# A nanobody against a Mut7-C domain protein, swap by swap

The starting design is a nanobody (VHH) that sits on its target through two loops, CDR2 and CDR3. The target is a ubiquitin Mut7-C domain-containing protein from a Candidatus Rokubacteria bacterium, possibly just one domain of it. Nothing here was tested at the bench: all structures and effects on binding are computed.

Target sequence: MERSGEAGGHPSRRSLADRRGAALRRGRRRVRRSLIVEVRLFATFTSYLPPRDRATGATALDVPAGATVDDVAVRLGIPEAMARVALVNGEDAGPERHLSAGDVVTLFPPLMGGV

Starting nanobody: QVQLVETGGGLVQTGGSLRLSCKASGRGLDLYTVGWFRQAPGKERDFVAKIIWGYGITTYADSVKGRFTISRDNASNMVYLLMNNLKPEDTAVYYCAALDYTKLGFRDPGNIDYWGQGTQVTVSS

In silico complex, binder last:
Amino acid sequence: MERSGEAGGHPSRRSLADRRGAALRRGRRRVRRSLIVEVRLFATFTSYLPPRDRATGATALDVPAGATVDDVAVRLGIPEAMARVALVNGEDAGPERHLSAGDVVTLFPPLMGGV
Amino acid sequence: QVQLVETGGGLVQTGGSLRLSCKASGRGLDLYTVGWFRQAPGKERDFVAKIIWGYGITTYADSVKGRFTISRDNASNMVYLLMNNLKPEDTAVYYCAALDYTKLGFRDPGNIDYWGQGTQVTVSS
């Protein structure tokens, strides 16, 4: 299960304060850093939100530290083959853009207008 | 393929309001991010606001948040910039701009695909 709060990489004590918010203090356990981001989905993508969040179009998502925009799409179950456009904090973003705590990730399908 | 024509510039006093209009023409406008830049004398074009036409998703420069509102009207192919509480530092030529919404970097004027001719806004003390 790749849910929030789980391990990723090998933390050592080189700079514990930098990586540790409420991280475990009981040595020897692998501590996985996580980030909370807000995700907003539009159009048909809203069906990938938890049912309680579909009316608002947004959900809070707990992702591993180092997560990218594409990792958010994967976590929500948006198929890899499904084309999408992404914004991070209102700025256009590529799928490999790394996320920070508190980021707002917006995903939506490409439109099929007069093209 | 896309043409942009700005109107609505003029002289206004500090604290006043003005609405700029950008008439867009061309095919597939809903596939564009459309927005506004401004250029004060001796300065480079600076991002003001943008809207992704097809979704209505908006983004603003920090200097105008809370004072300016961007919107669009699909029926008339218009993008508007409502500017409230204007200040002398808002004095500039305002340009409408468009970029394919799947491309990155709308805030960098060097990435913009289409520009309007500009409309002057002057805010007097």

Numbering runs sequentially along each chain, not by an antibody scheme.

In CDR2, Ile52, Tyr55 and Ile57 cover a hydrophobic patch made of target Phe42, Leu87, Phe108 and Leu111. Tyr55 also hydrogen-bonds to the backbone of target Pro109, while the nanobody's Lys50 and Thr59 bond to that of target Gly90.

In CDR3, Tyr101 lies against target Val85, Phe108 and Pro110 and hydrogen-bonds to the Leu111 backbone. Nanobody residues 104 to 107 follow an acidic target loop, where the backbones of Gly105 and Phe106 bond to target Asp92 and Arg107 forms a salt bridge with target Glu91.

Each mutant carries one nanobody swap and is compared with the parent, the best design up to that point.

## CDR1 and the acidic loop

What does R27Y do in CDR1?

Prediction: The mutant ranks about level with the parent and is set aside. Neither arginine nor tyrosine makes steady contact with the target, so the aromatic ring apparently finds nothing to work with.

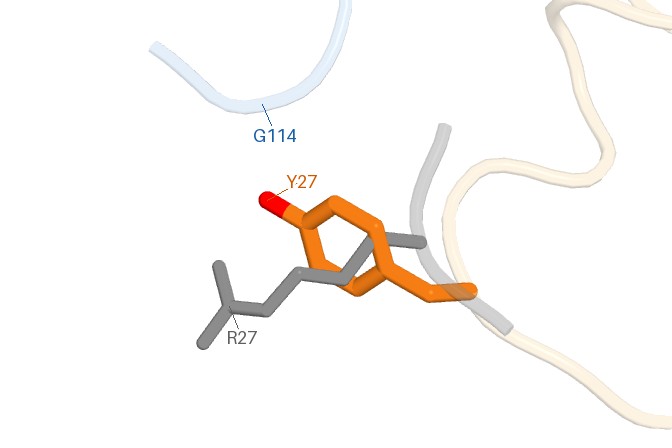
R27Y near target Gly114, with the old side chain in gray, the new one in orange and the target in blue. Only one of the repeated predictions is pictured each time, with dashes for its possible hydrogen bonds; a bond that most other predictions lack is treated as absent in the text.

How does K103R, in CDR3, compare?

Prediction: The modelled interface is essentially unchanged, and Lys103 stays. Both side chains are positive, and both only graze target Asp92. Nanobody Tyr55 picks up a contact with target Ala43, without evident benefit.

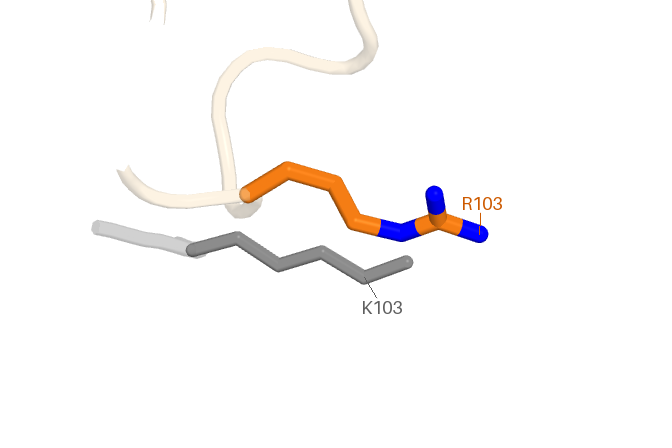
K103R, with no target residue close enough to draw.

What follows from R107H, further along CDR3?

Prediction: This swap is computed to be neutral and is not kept. Histidine still rests against target Glu91 but loses arginine's salt bridge. In this parent, that ion pair seems dispensable.

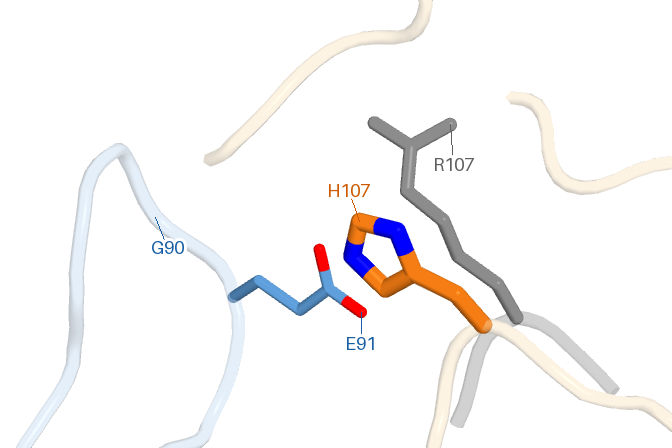
R107H beside target Gly90 and Glu91.

## Position 55 in CDR2

How does the interface respond to Y55E?

Prediction: It deteriorates in the model, and the swap is dropped. Tyr55 lies against target Phe42, Phe108 and Leu111 and bonds to the Pro109 backbone. With glutamate, the nanobody cannot be placed reliably. A carboxylate is probably a poor substitute for a ring among nonpolar neighbors.

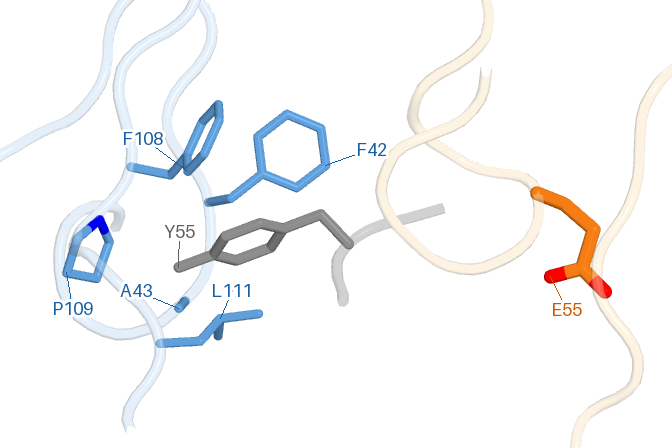
Y55E laid onto the parent's pose, with target Phe42, Ala43, Phe108, Pro109 and Leu111.

And what of Y55S?

Prediction: This mutant also ranks lower, so Tyr55 remains. Again the binding pose is uncertain. Serine has a hydroxyl but is likely too short to cover the patch or reach target Pro109. Since it is uncharged, charge alone cannot account for both results.

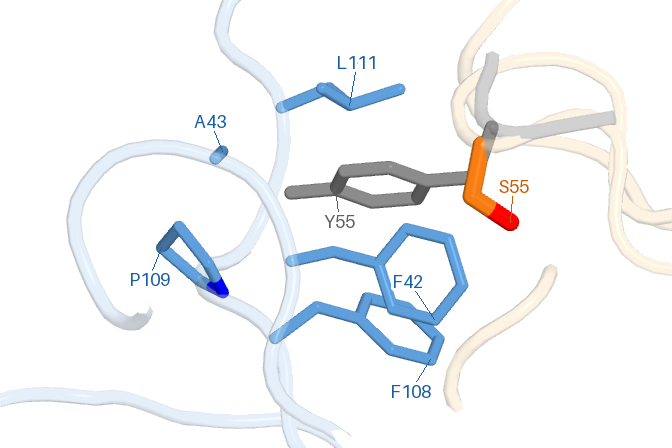
Y55S laid onto the parent's pose, with target Phe42, Ala43, Phe108, Pro109 and Leu111.

## CDR3 and the hydrophobic patch

What happens with G105R in CDR3?

Prediction: The modelled interface improves, and this mutant becomes the parent. Glycine's backbone bond to target Asp92 gives way to a glancing contact between arginine and target Glu91. In CDR2, Tyr55 gains target Ala43 and Ile57 gains target Thr106. Meanwhile, nanobody Thr59 loses its bond to target Gly90, and Leu104 leaves target Ala93. The benefit may come from this resettling or from positive charge near the acidic loop.

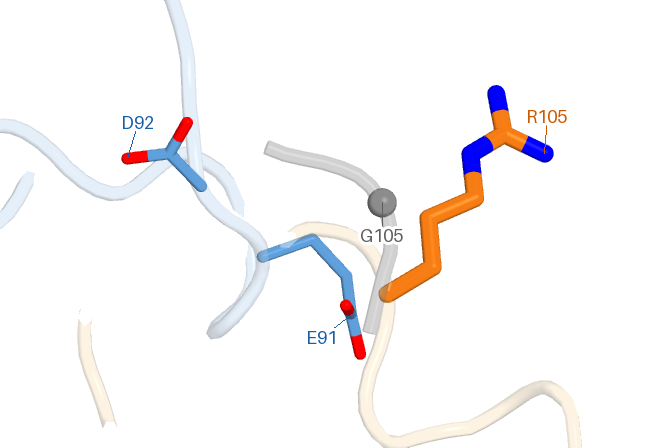
G105R with target Glu91 and Asp92.

How does T102R fare in the same loop?

Prediction: It ranks higher and is carried forward with Arg105. Neither threonine nor arginine touches the target consistently, so contacts do not explain the gain. Longer-range attraction to target Asp92 is one possibility.

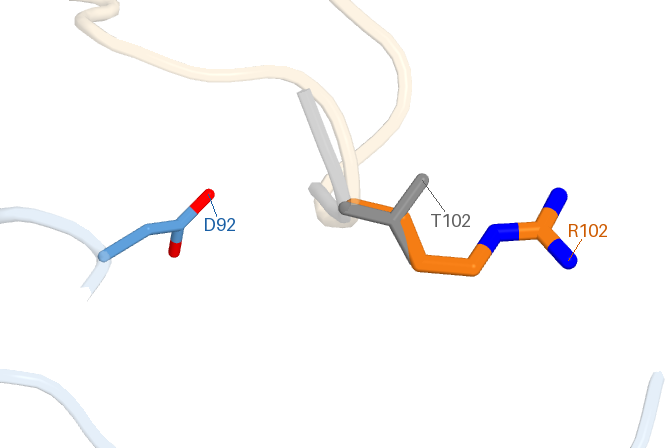
T102R near target Asp92.

What is the effect of I57L in CDR2?

Prediction: The swap is computed to be strongly unfavorable and is discarded. Ile57 fits against target Phe42, Thr106 and Phe108, whereas the leucine mutant has no dependable pose. The two side chains are equal in size and similarly hydrophobic, but isoleucine branches closer to the backbone. This suggests that shape matters here, either for packing or for the local backbone conformation.

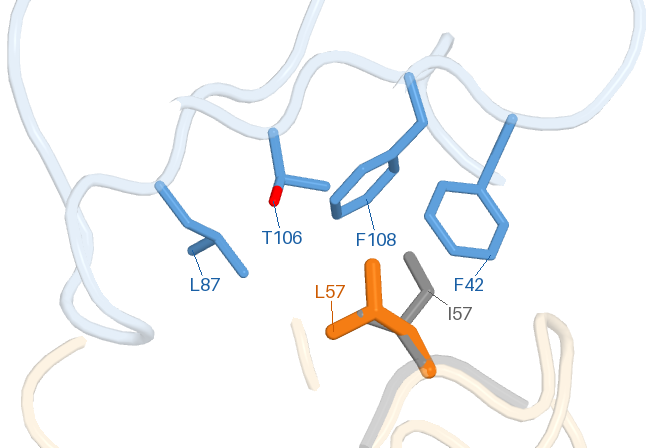
I57L with target Phe42, Leu87, Thr106 and Phe108.

## The rim and center of the site

What does D30N change in CDR1?

Prediction: The swap is computed to be favorable and joins the parent. Aspartate brushes target Leu111, and asparagine brushes both Leu111 and Met112. A neutral amide may sit more easily than a carboxylate beside this nonpolar tail, though the contacts are light.

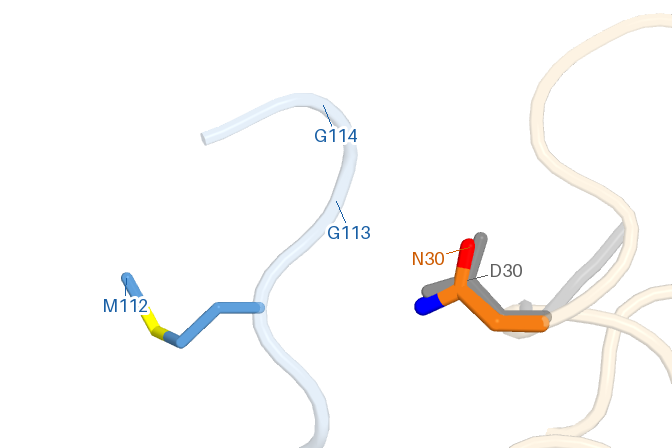
D30N with target Met112, Gly113 and Gly114.

How does K103R behave in this parent?

Prediction: The mutant ranks lower, and lysine is retained. Lysine's faint contact with target Asp92 disappears. So does a bond from the nanobody's Arg105 backbone to Asp92, which has reappeared in this parent. With arginines now at 102 and 105, another may unsettle the loop.

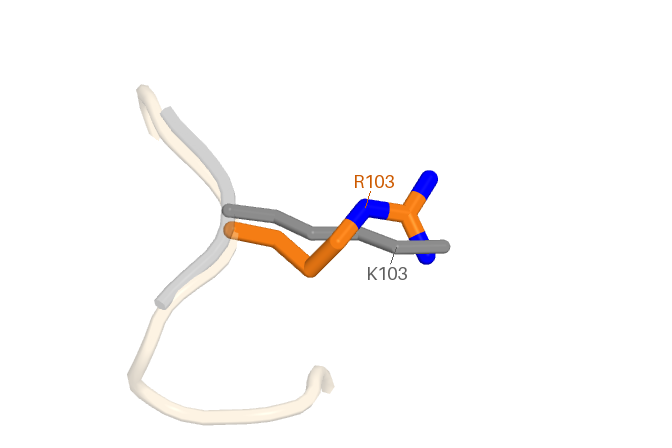
K103R, with no target residue within drawing range.

What about I52R in CDR2?

Prediction: The modelled interface deteriorates sharply, so Ile52 stays. Isoleucine presses on target Phe108, but with arginine no trustworthy pose emerges. A long, charged side chain is probably hard to accommodate among target Val85, Leu87, Phe108 and Leu111.

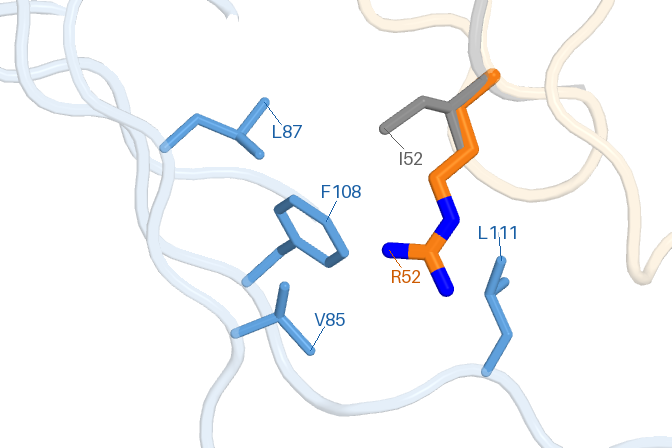
I52R laid onto the parent's pose, with target Val85, Leu87, Phe108 and Leu111.

Where does R107E leave the design?

Prediction: It ranks far below the parent and is rejected. Arginine's packing and salt bridge with target Glu91 are lost, and glutamate only skims target Gly90. Nanobody Arg105 pairs with Glu91 instead, without rescuing the mutant. Histidine was tolerated here in an earlier parent, so repulsion between carboxylates is a likelier cause than the missing bridge alone.

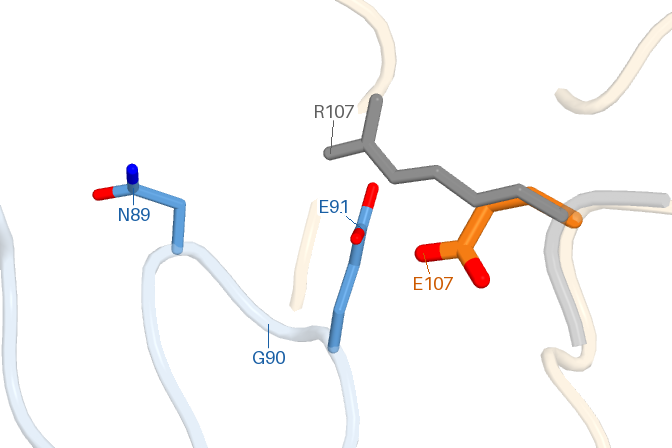
R107E with target Asn89, Gly90 and Glu91.

## CDR3 and the aromatic contacts

What comes of D100H in CDR3?

Prediction: The modelled interface improves, making this the new parent. Neither residue has a steady target contact. Elsewhere, nanobody Tyr55 recovers packing on target Phe42 that had lapsed along the way, while the Arg105 backbone loses its bond to target Asp92. The effect looks indirect, perhaps through loop shape or the removal of a negative charge.

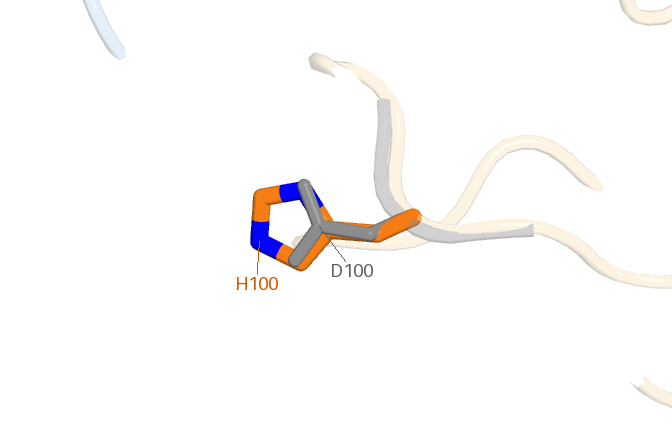
D100H, with no target residue near enough to show.

How does Y55F compare in CDR2?

Prediction: The swap is computed to be unfavorable, and tyrosine is kept. Phenylalanine preserves the packing on target Phe42, Ala43, Phe108, Pro109 and Leu111 but cannot hydrogen-bond to the Pro109 backbone. That points to a role for the hydroxyl. Taken with the serine and glutamate mutants, it suggests that the site needs both the ring and the bond.

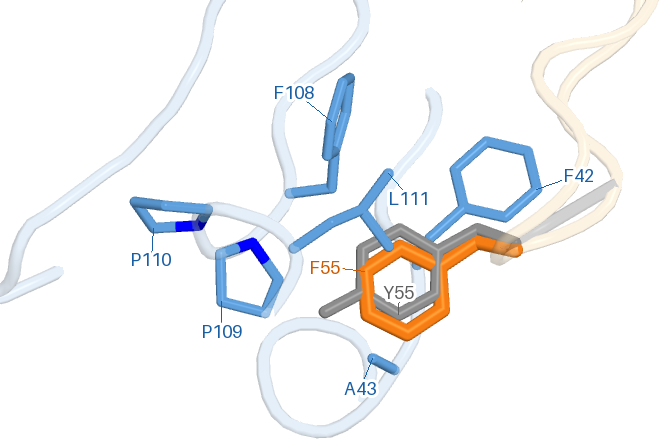
Y55F with target Phe42, Ala43, Phe108, Pro109, Pro110 and Leu111.

What does K103R do alongside His100?

Prediction: The ranking hardly moves, and the parent stands. Neither side chain holds a contact with the target. The Arg105 backbone bond to target Asp92 is already absent, which may be why the earlier penalty does not recur.

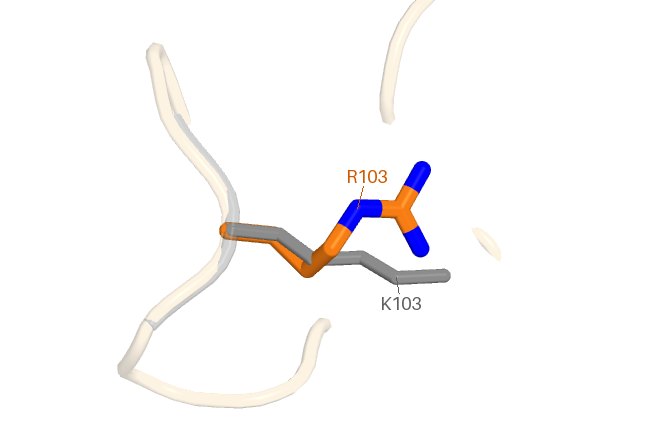
K103R, with no target residue close enough to appear.

What is the result of F106I in CDR3?

Prediction: This mutant ranks lower and is not adopted. Phenylalanine just reaches target Glu91, while isoleucine makes no lasting contact. Nanobody Tyr55 also loses its packing on target Phe42. The ring at 106 may therefore support the binding geometry more than it grips the target.

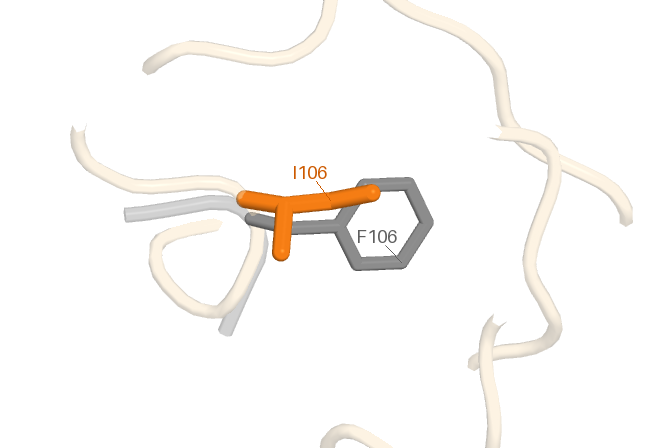
F106I, with no target residue close enough to draw.

What difference does L104M make in CDR3?

Prediction: The modelled interface holds steady, and Leu104 remains. Leucine and methionine both lie against target Asp92, so either nonpolar side chain seems adequate.

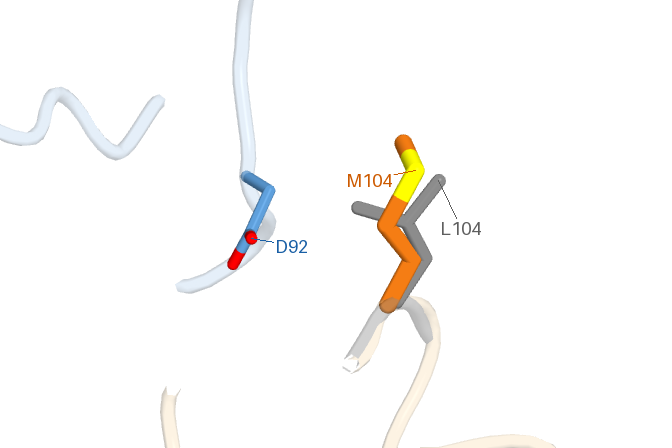
L104M beside target Asp92.

## The whole interface

The best design combines D30N, D100H, T102R and G105R. It ranks far higher than the starting nanobody, and its interface is predicted with confidence.

Final nanobody: QVQLVETGGGLVQTGGSLRLSCKASGRGLNLYTVGWFRQAPGKERDFVAKIIWGYGITTYADSVKGRFTISRDNASNMVYLLMNNLKPEDTAVYYCAALHYRKLRFRDPGNIDYWGQGTQVTVSS

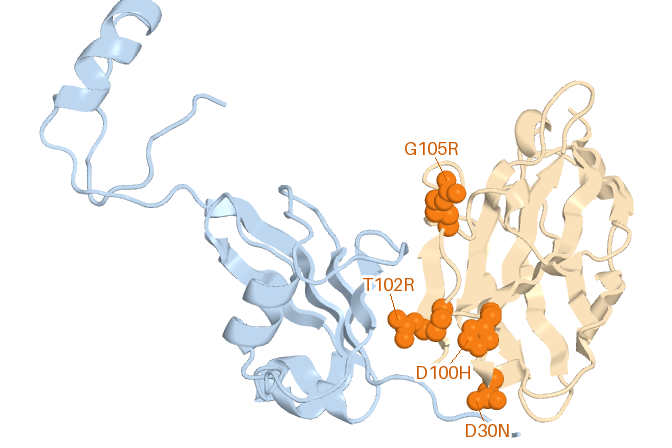
The final complex, with the target in pale blue, the nanobody in pale orange and the side chains that differ from the start as orange spheres.

The predictions favor a closely fitted cover for the hydrophobic patch around target Phe42 and Phe108. On the nanobody, that means isoleucine at 52 and 57, and tyrosine at 55 to pack and to bond to the target's Pro109 backbone. Arginine at 52, leucine at 57, and glutamate, serine or phenylalanine at 55 are best avoided.

Several other modelled contacts were never tested by a swap. Nanobody Tyr101 packs on target Phe108 and Leu111 and bonds to the Leu111 backbone. Nanobody Leu31 rests on target Leu111 and Gly113, while Lys50 and Thr59 meet target Gly90.

Along target Glu91 and Asp92, the predictions favor positive or neutral side chains. Nanobody position 107 accepts arginine or histidine but not glutamate, 104 takes leucine or methionine, and 106 prefers phenylalanine to isoleucine. Arginine brings no advantage over lysine at 103.

Around this core, the predictions favor Asn30, His100, Arg102 and Arg105 in the nanobody. Each removes a negative charge or adds a positive one while making little or no direct contact. Overall charge may therefore help, provided new charges stay off the hydrophobic patch.